An aspartate, next to a valine and one helical turn from an isoleucine, puts a negative charge at the edge of an otherwise greasy patch on the target, a bacterial SufE family protein. The binder is a minibinder of 63 residues. All structures and effects on binding described here come from computational prediction, not from laboratory experiments.

Target sequence: MCSDSATCATTTAAGPSGGTWSVPRSSAELTLPPRLAELVETLEGLERGERVDALISIAERFREVPERVARRPFPEDRRVPGCESQAFVWSVARPDGALDFHFAVENPQGISARAMAVILADTLAGESAEAIAAVPAEIVERIFGRELSTGKSLGLAGMLQFVQREARRAAARTGG

Starting binder sequence: MRRRRRRFFFRLDGPAFRRVKRRYLRLQRILRKMDDDESGEYRREYAILQEIMYDVIFFDDAQ

Modelled complex:
């Protein structure tokens, strides 16, 4: 036990390596877009059967990408790599530069991908590129729980990563 | 509690999957409106279908 706190205080004030995360009450609620934080908190509190019901209900709201945005056959560069449900992602800029997101999921059994698409589209629409990029991958586990297979977990994280890539690319183009 | 005898997902073809999901959603609506003392058969079937949907959500890869 270090009783000489003066040494710890001065030595540990390493400015360049201030990478130690300060976590307030809940990192998810304080670092997430508000709509995503609220949804994640709700889903975390559900028992197994309730979560299944909620996720299916969310997935039933899924709407495939509008034809004005994309038509079949969908281009390969819109496909989420490694997603077992064959998810596709598009972004559309608003006049203020913020993004709306659209999805397709070609696996008819892709309930988790459809639920994830609805969640990402609803909760990230209009958010800044910085806020979208900061969403931690842990939200996948917080939404679906720890019981996901490795393949599903990776595919769902891939959907988030694709959305984050779209946001970064859009922000990089704001010179135009 | 062992919530599962970790059953590998049974493969469902497209029409079978659509039938299971449709029935699950129908039973959910029926049970919402039904008195508890009238619901026993529907609740048992719902539990079976919920287990299938659970496997699809959490374990089923694309087929």
């Amino acid at each position: 036990m270090c009783s000489d706190s003066a040494t710890c205080a001065t030595t540990t004030a390493a400015g360049p390596s201030g990478g130690t995360w300060s976590v307030p009450r809940s990192s998810a609620e304080l670092t997430l877009p508000p709509r995503l934080a609220e949804l994640v908190e709700t889903l975390e509190g559900l028992e197994r059967g309730e979560r299944v019901d909620a996720l299916i209900s969310i997935a039933e709201r899924f709407r495939e990408v509008p034809e004005r945005v994309a038509r079949r056959p969908f281009p390969e560069d819109r496909r989420v790599p490694g997603c077992e449900s064959q998810a596709f992602v598009w972004s559309v800029a608003r006049p203020d530069g913020a993004l709306d997101f659209h999805f397709a999921v070609e696996n008819p059994q892709g309930i988790s991908a459809r639920a994830m698409a609805v969640i990402l589209a609803d909760t990230l629409a209009g958010e800044s590129a910085e806020a979208i990029a900061a969403v931690p991958a842990e939200i996948v586990e917080r939404i679906f729980g720890r019981e996901l297979s490795t393949g599903k977990s990776l595919g769902l994280a891939g959907m988030l990563q694709f959305v984050q890539r779209e946001a970064r690319r859009a922000a990089a183009r704001t010179g135009g | 509690m062992r919530r599962r005898r970790r059953r590998f997902f049974f493969r469902l073809d497209g029409p079978a999957f659509r039938r299971v999901k449709r029935r699950y959603l129908r039973l959910q609506r029926i049970l919402r409106k039904m008195d508890d003392d009238e619901s026993g058969e529907y609740r048992r079937e719902y539990a079976i279908l919920q287990e299938i949907m659970y496997d699809v959500i959490f374990f089923d890869d694309a087929q």

That aspartate is the target's D53, and at the start it accepts hydrogen bonds from binder residues Y24, Y46 and Q50. The binder's first helix lies against target residues I56, E60, P108, Q109 and I111, while its second runs past R48 and V52 to the stretch from F144 to K152. Each trial alters the parent sequence, meaning the best binder so far, and is compared with it.

Introduced into the binder's first helix, F17M gives a predicted affinity that is conserved. The phenylalanine packs against the target's P108, Q109 and I111, and methionine keeps the last two. A flexible hydrophobic side chain seems an adequate substitute, perhaps helped by new contacts elsewhere, but the parent sequence keeps F17.

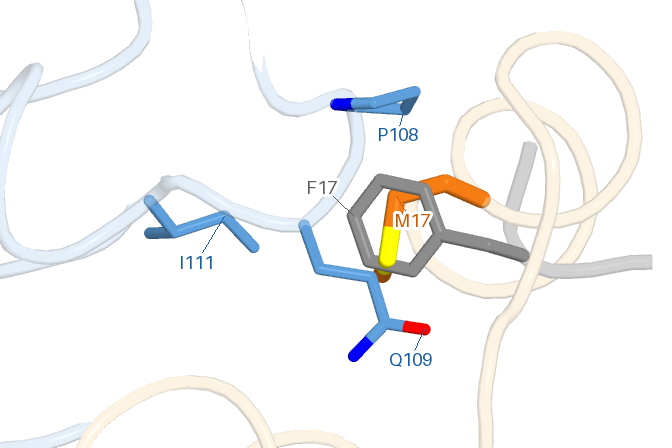
F17M beside target residues P108, Q109 and I111, with the old side chain gray, the new one orange and the target's residues blue. The close-ups each come from a single predicted structure, whose polar contacts are dashed; some don't hold up in repeat predictions, and the text doesn't count them.

The binder pair F17S and L25Y, modelled against the target: probable impairment. No reliable binding arrangement emerges. Serine is too small and polar to cover the P108 and I111 surface, while tyrosine adds bulk where L25 rests on the target's E60. Either replacement could be responsible, and both are dropped.

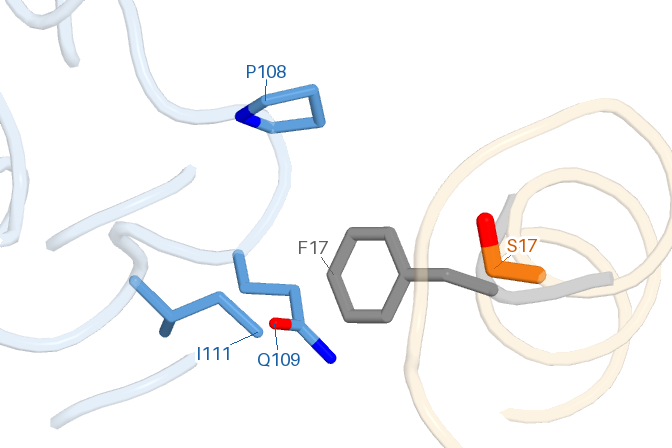
F17S with target residues P108, Q109 and I111.

The predicted binding verdict for F59R, in the loop after the binder's second helix: improved. Both side chains only graze the target's E147, S149 and K152, so the contacts do not explain the gain. Arginine may simply suit an exposed position near a glutamate better than an aromatic ring does. F59R enters the parent sequence.

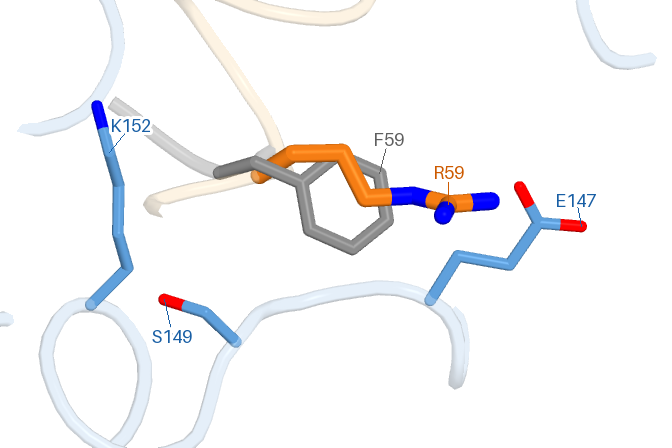
F59R near target residues E147, S149 and K152.

Modelled engagement of the target by the Y46I variant wanes. Y46, on the binder's second helix, donates a hydrogen bond to the target's D53, which isoleucine cannot do, and the variant cannot be placed with confidence. The hydroxyl probably matters, although the ring is lost with it. Y46 stays.

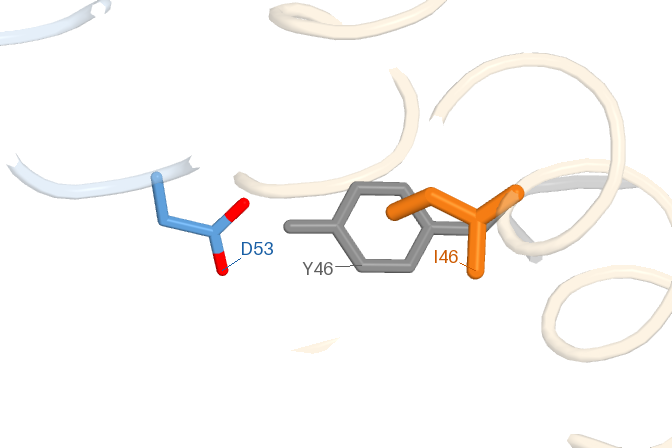
Y46I and target residue D53.

Placed in the second helix, I57N gives a computed affinity that is compromised. The isoleucine nestles against the target's V52, I56 and I111, whereas the asparagine variant yields no dependable complex. An amide among these hydrocarbon side chains would probably give up its water and find little to bond with. I57 is retained.

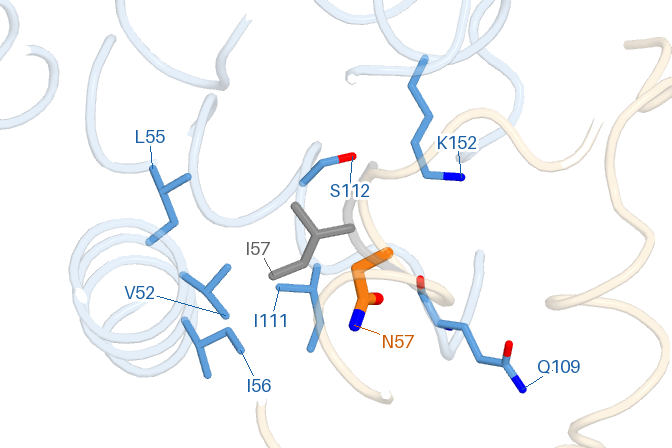
I57N among target residues V52, L55, I56, Q109, I111, S112 and K152.

G14D and F58M together in the binder: a probable improvement, and a large one. At the start of the first helix, glycine makes no lasting contact, while aspartate packs on the target's P108 and hydrogen bonds to Q109. In the second helix, methionine gives up the phenylalanine's contacts with target residues R51 and L55 but keeps F144, E147 and L148, and adds to the backbone bonding with S149. Binder I57 also loses touch with V52. The new grip on the target's loop, an easier fit for the flexible methionine, or both could account for the gain. Both replacements join the parent sequence.

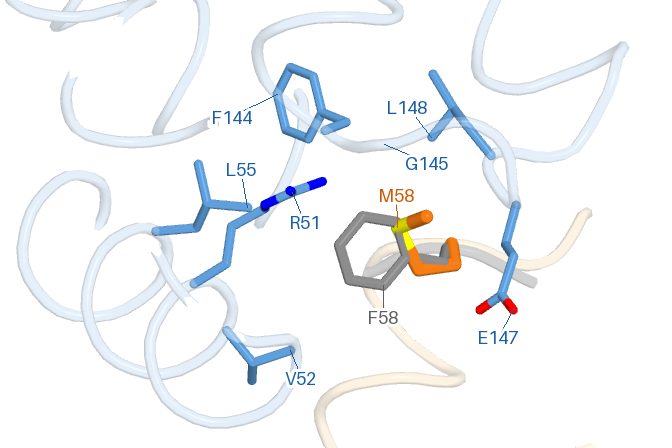
F58M with target residues R51, V52, L55, F144, G145, E147 and L148.

For R18E in the binder's first helix, the computed verdict on binding is steady. Arginine has no consistent partner, and glutamate just brushes the target's P108. Tolerance of a charge reversal suggests that this position faces mostly solvent. The parent sequence is unchanged.

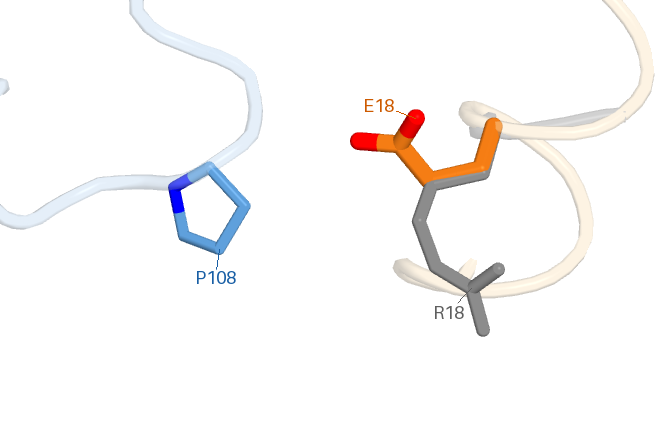
R18E near target residue P108.

Engagement by the K21Q variant is predicted to weaken. K21, on the binder's first helix, forms a salt bridge with the target's E60, and glutamine reduces this to a neutral hydrogen bond. Since the contact survives, the positive charge is probably what counts. K21 stays.

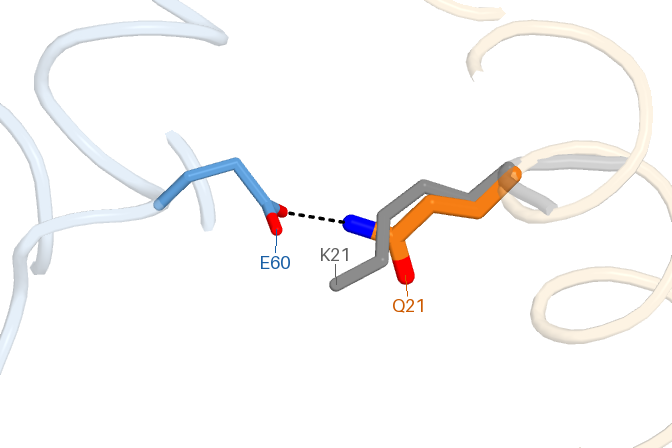
K21Q opposite target residue E60.

Introduced into the second helix, V56Y gives a predicted affinity that is severely compromised. The binder's valine packs on the target's Q109 and I111 while its backbone bonds to K152, and tyrosine keeps only the Q109 contact. Binder L12 also loses its backbone bond to Q109, and D14 slips off P108. The ring appears too large for the space and may push the neighboring segment away. V56 is kept.

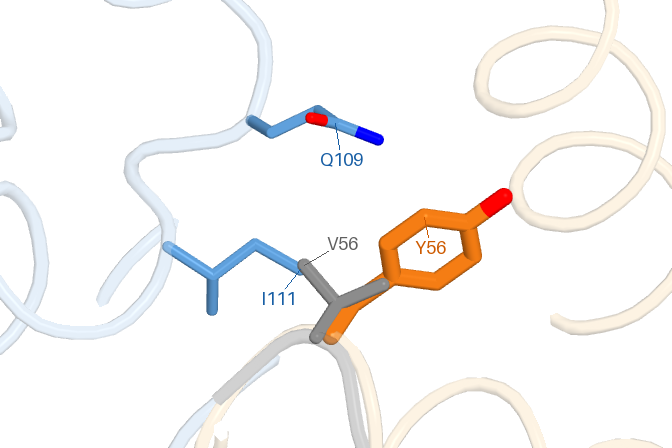
V56Y against target residues Q109 and I111.

R11N, in the loop before the binder's first helix: a probable wash in the model. Neither side chain holds a steady contact with the target in this comparison, so the charge and length of arginine seem dispensable. With nothing gained, R11 remains.

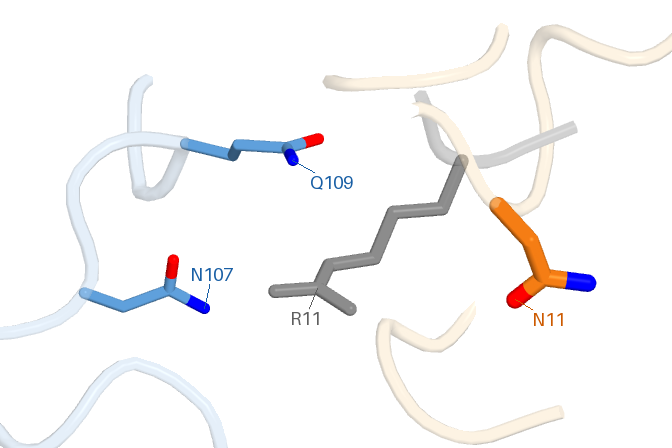
R11N near target residues N107 and Q109.

The predicted binding verdict for L25V in the first helix: greatly worsened. Leucine touches the target's I56 and E60 only lightly, and valine just reaches I56, while binder Q50 gains packing on G49 and V52. Such modest changes do not explain so large a loss. Valine, being shorter and less comfortable in a helix, may disturb the binder's own structure. L25 stays.

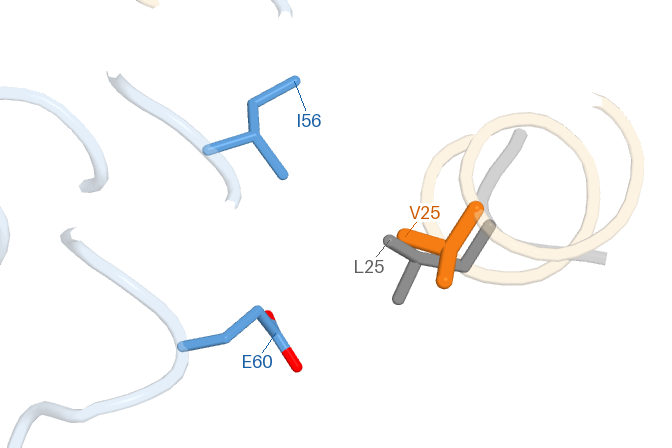
L25V with target residues I56 and E60.

Computed engagement of the target by the Y24N variant falls sharply. Y24, on the first helix, hydrogen bonds to the target's D53 and lays its ring on I56, and without it no trustworthy arrangement is found. Asparagine is polar too, but probably lacks both the reach and the hydrophobic surface for this double role. The replacement is discarded.

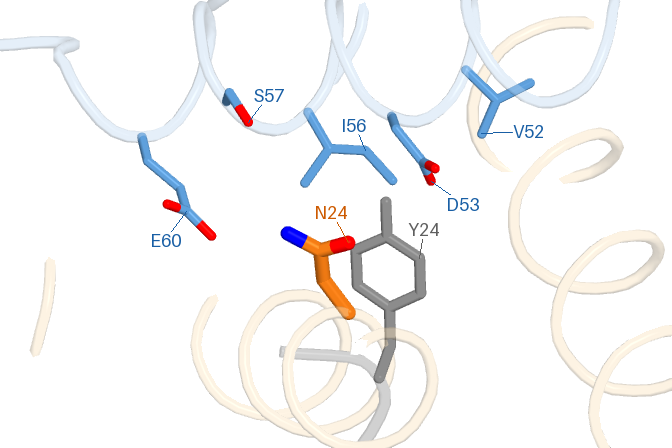
Y24N with target residues V52, D53, I56, S57 and E60.

Introduced together, F17S and D61W give a modelled affinity that is badly compromised. The complex can no longer be placed reliably. Serine again strips the hydrophobic cover from the target's P108 and I111. In the binder's tail, tryptophan replaces an aspartate that bonds to the target's N107 and, through the backbone, to E84, despite their like charges. Both F17S variants do poorly, which casts suspicion on the serine without isolating it. Neither replacement is kept.

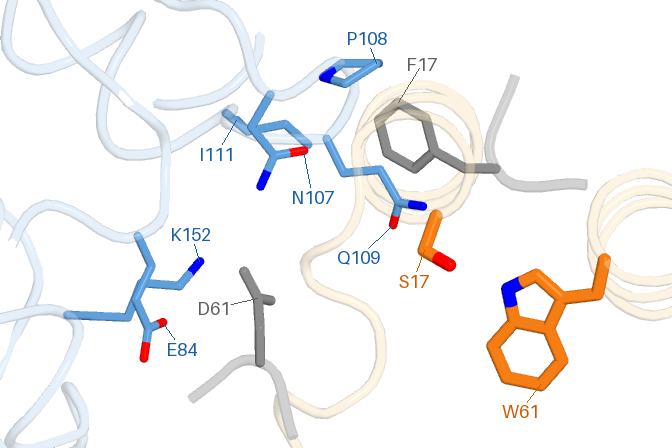
D61W and F17S, laid onto the earlier design's pose, with target residues E84, N107, P108, Q109, I111 and K152.

D13V, just before the binder's first helix: a probable wash for predicted binding. Aspartate and valine alike only skim the target's Q109, so side chain chemistry seems to matter little here. Binder R11 picks up a hydrogen bond to N107 with no evident benefit. D13 remains.

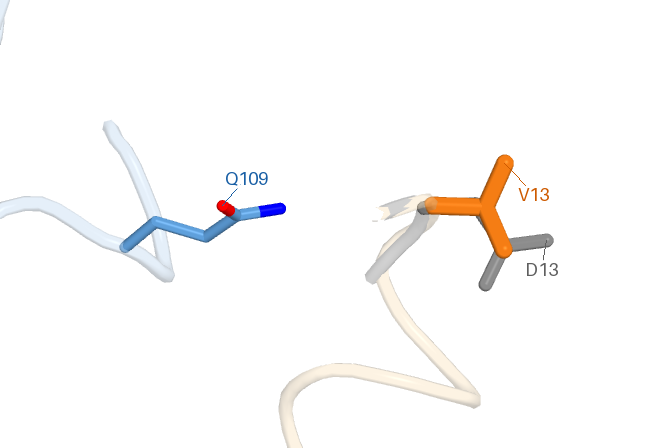
D13V beside target residue Q109.

For L25Y alone, the computed binding verdict is much worsened. Locally the tyrosine does more than leucine, packing on the target's I56 and E60 and hydrogen bonding to E60. Farther along, however, binder L12 and D14 lose their hydrogen bonds to Q109, and D14 leaves P108 as L12 moves against it. The extra bulk may shift the first helix. With valine also costly, this position seems to need leucine's particular size and shape, and L25 stays.

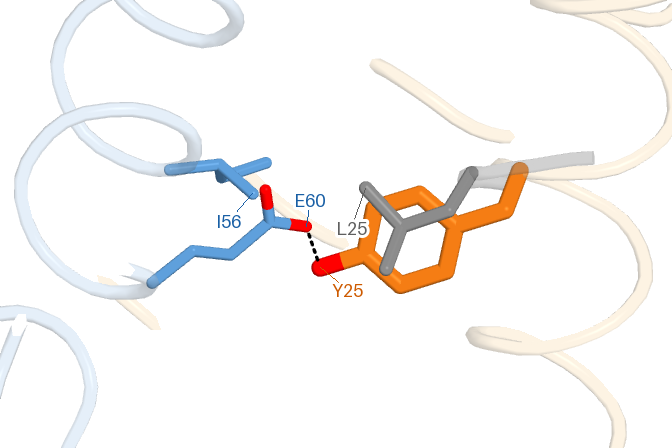
L25Y against target residues I56 and E60.

Engagement by the variant carrying D13L and M58R is predicted to drop steeply. No convincing complex forms. Binder position 13 hardly meets the target and has already tolerated valine, whereas M58 sits against the target's F144, E147 and L148. A charge forced into that largely hydrophobic recess is the likelier cause, though the pair leaves this unproven. Both are dropped.

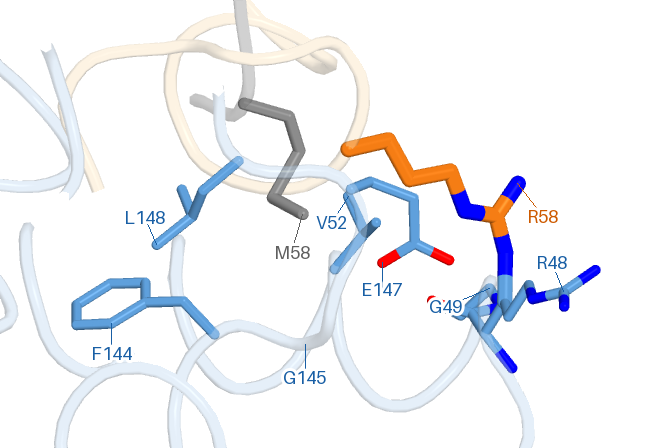
M58R among target residues R48, G49, V52, F144, G145, E147 and L148.

Introduced as a pair, D14E and R59K give a predicted affinity that is conserved. The glutamate still packs on the target's P108 but lacks the hydrogen bond to Q109. Position 59 goes from glancing contacts to a backbone bond with the target's K152, and binder A62 settles on E84. Both replacements preserve charge, and their effects may be small or may cancel. The parent sequence keeps D14 and R59.

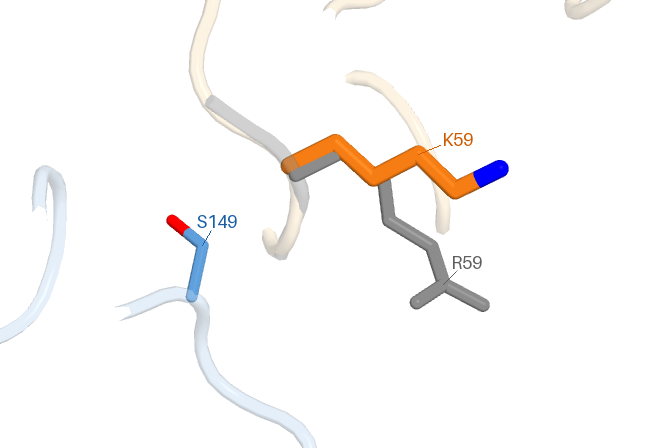
R59K near target residue S149.

Y54F in the binder's second helix, modelled against the target: probable improvement. The ring still packs on the target's R48, V52 and E147, but the hydrogen bond to E147 goes with the hydroxyl. That bond may not have repaid the cost of shedding water. Binder R11 also gains a bond to N107, though the same bond brought no advantage with D13V. Y54F is carried forward.

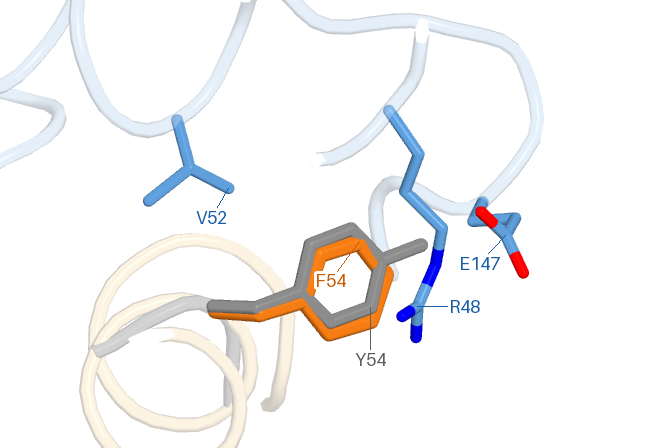
Y54F with target residues R48, V52 and E147.

The best design overall carries G14D, Y54F, F58M and F59R. It is predicted to bind far better than the starting binder, with a confidently modelled interface.

Final binder sequence: MRRRRRRFFFRLDDPAFRRVKRRYLRLQRILRKMDDDESGEYRREYAILQEIMFDVIMRDDAQ

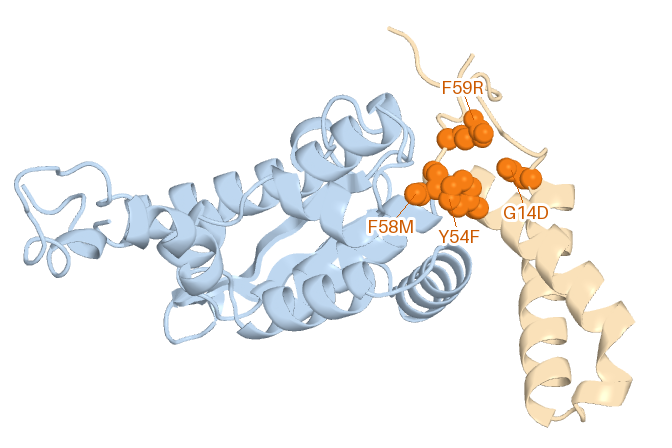
The whole final complex, with the target pale blue, the binder pale orange and the side chains that differ from the start as orange spheres.

The predictions favor a binder that covers this target's hydrophobic surface with closely fitting side chains and answers the acidic residues beside it. The target's D53 is best served by tyrosines at binder positions 24 and 46, and its E60 by a positive charge at 21. The surface around the target's I56 and I111 suits isoleucine at binder position 57, a compact valine at 56, and phenylalanine or methionine at 17. Phenylalanine is preferred to tyrosine at 54, and leucine at 25 matters despite its light contact. Aspartate at 14, by the target's P108 and Q109, and methionine at 58, by F144 and L148, are favored as a pair. Position 59 does better with arginine than phenylalanine, while 11, 13 and 18 appear more forgiving.

The models argue against bulky rings at binder positions 25 and 56, valine at 25, a polar side chain at 57, and removal of the partners of the target's D53 and E60. Serine at 17 and arginine at 58 also look risky, though each appears only alongside another replacement.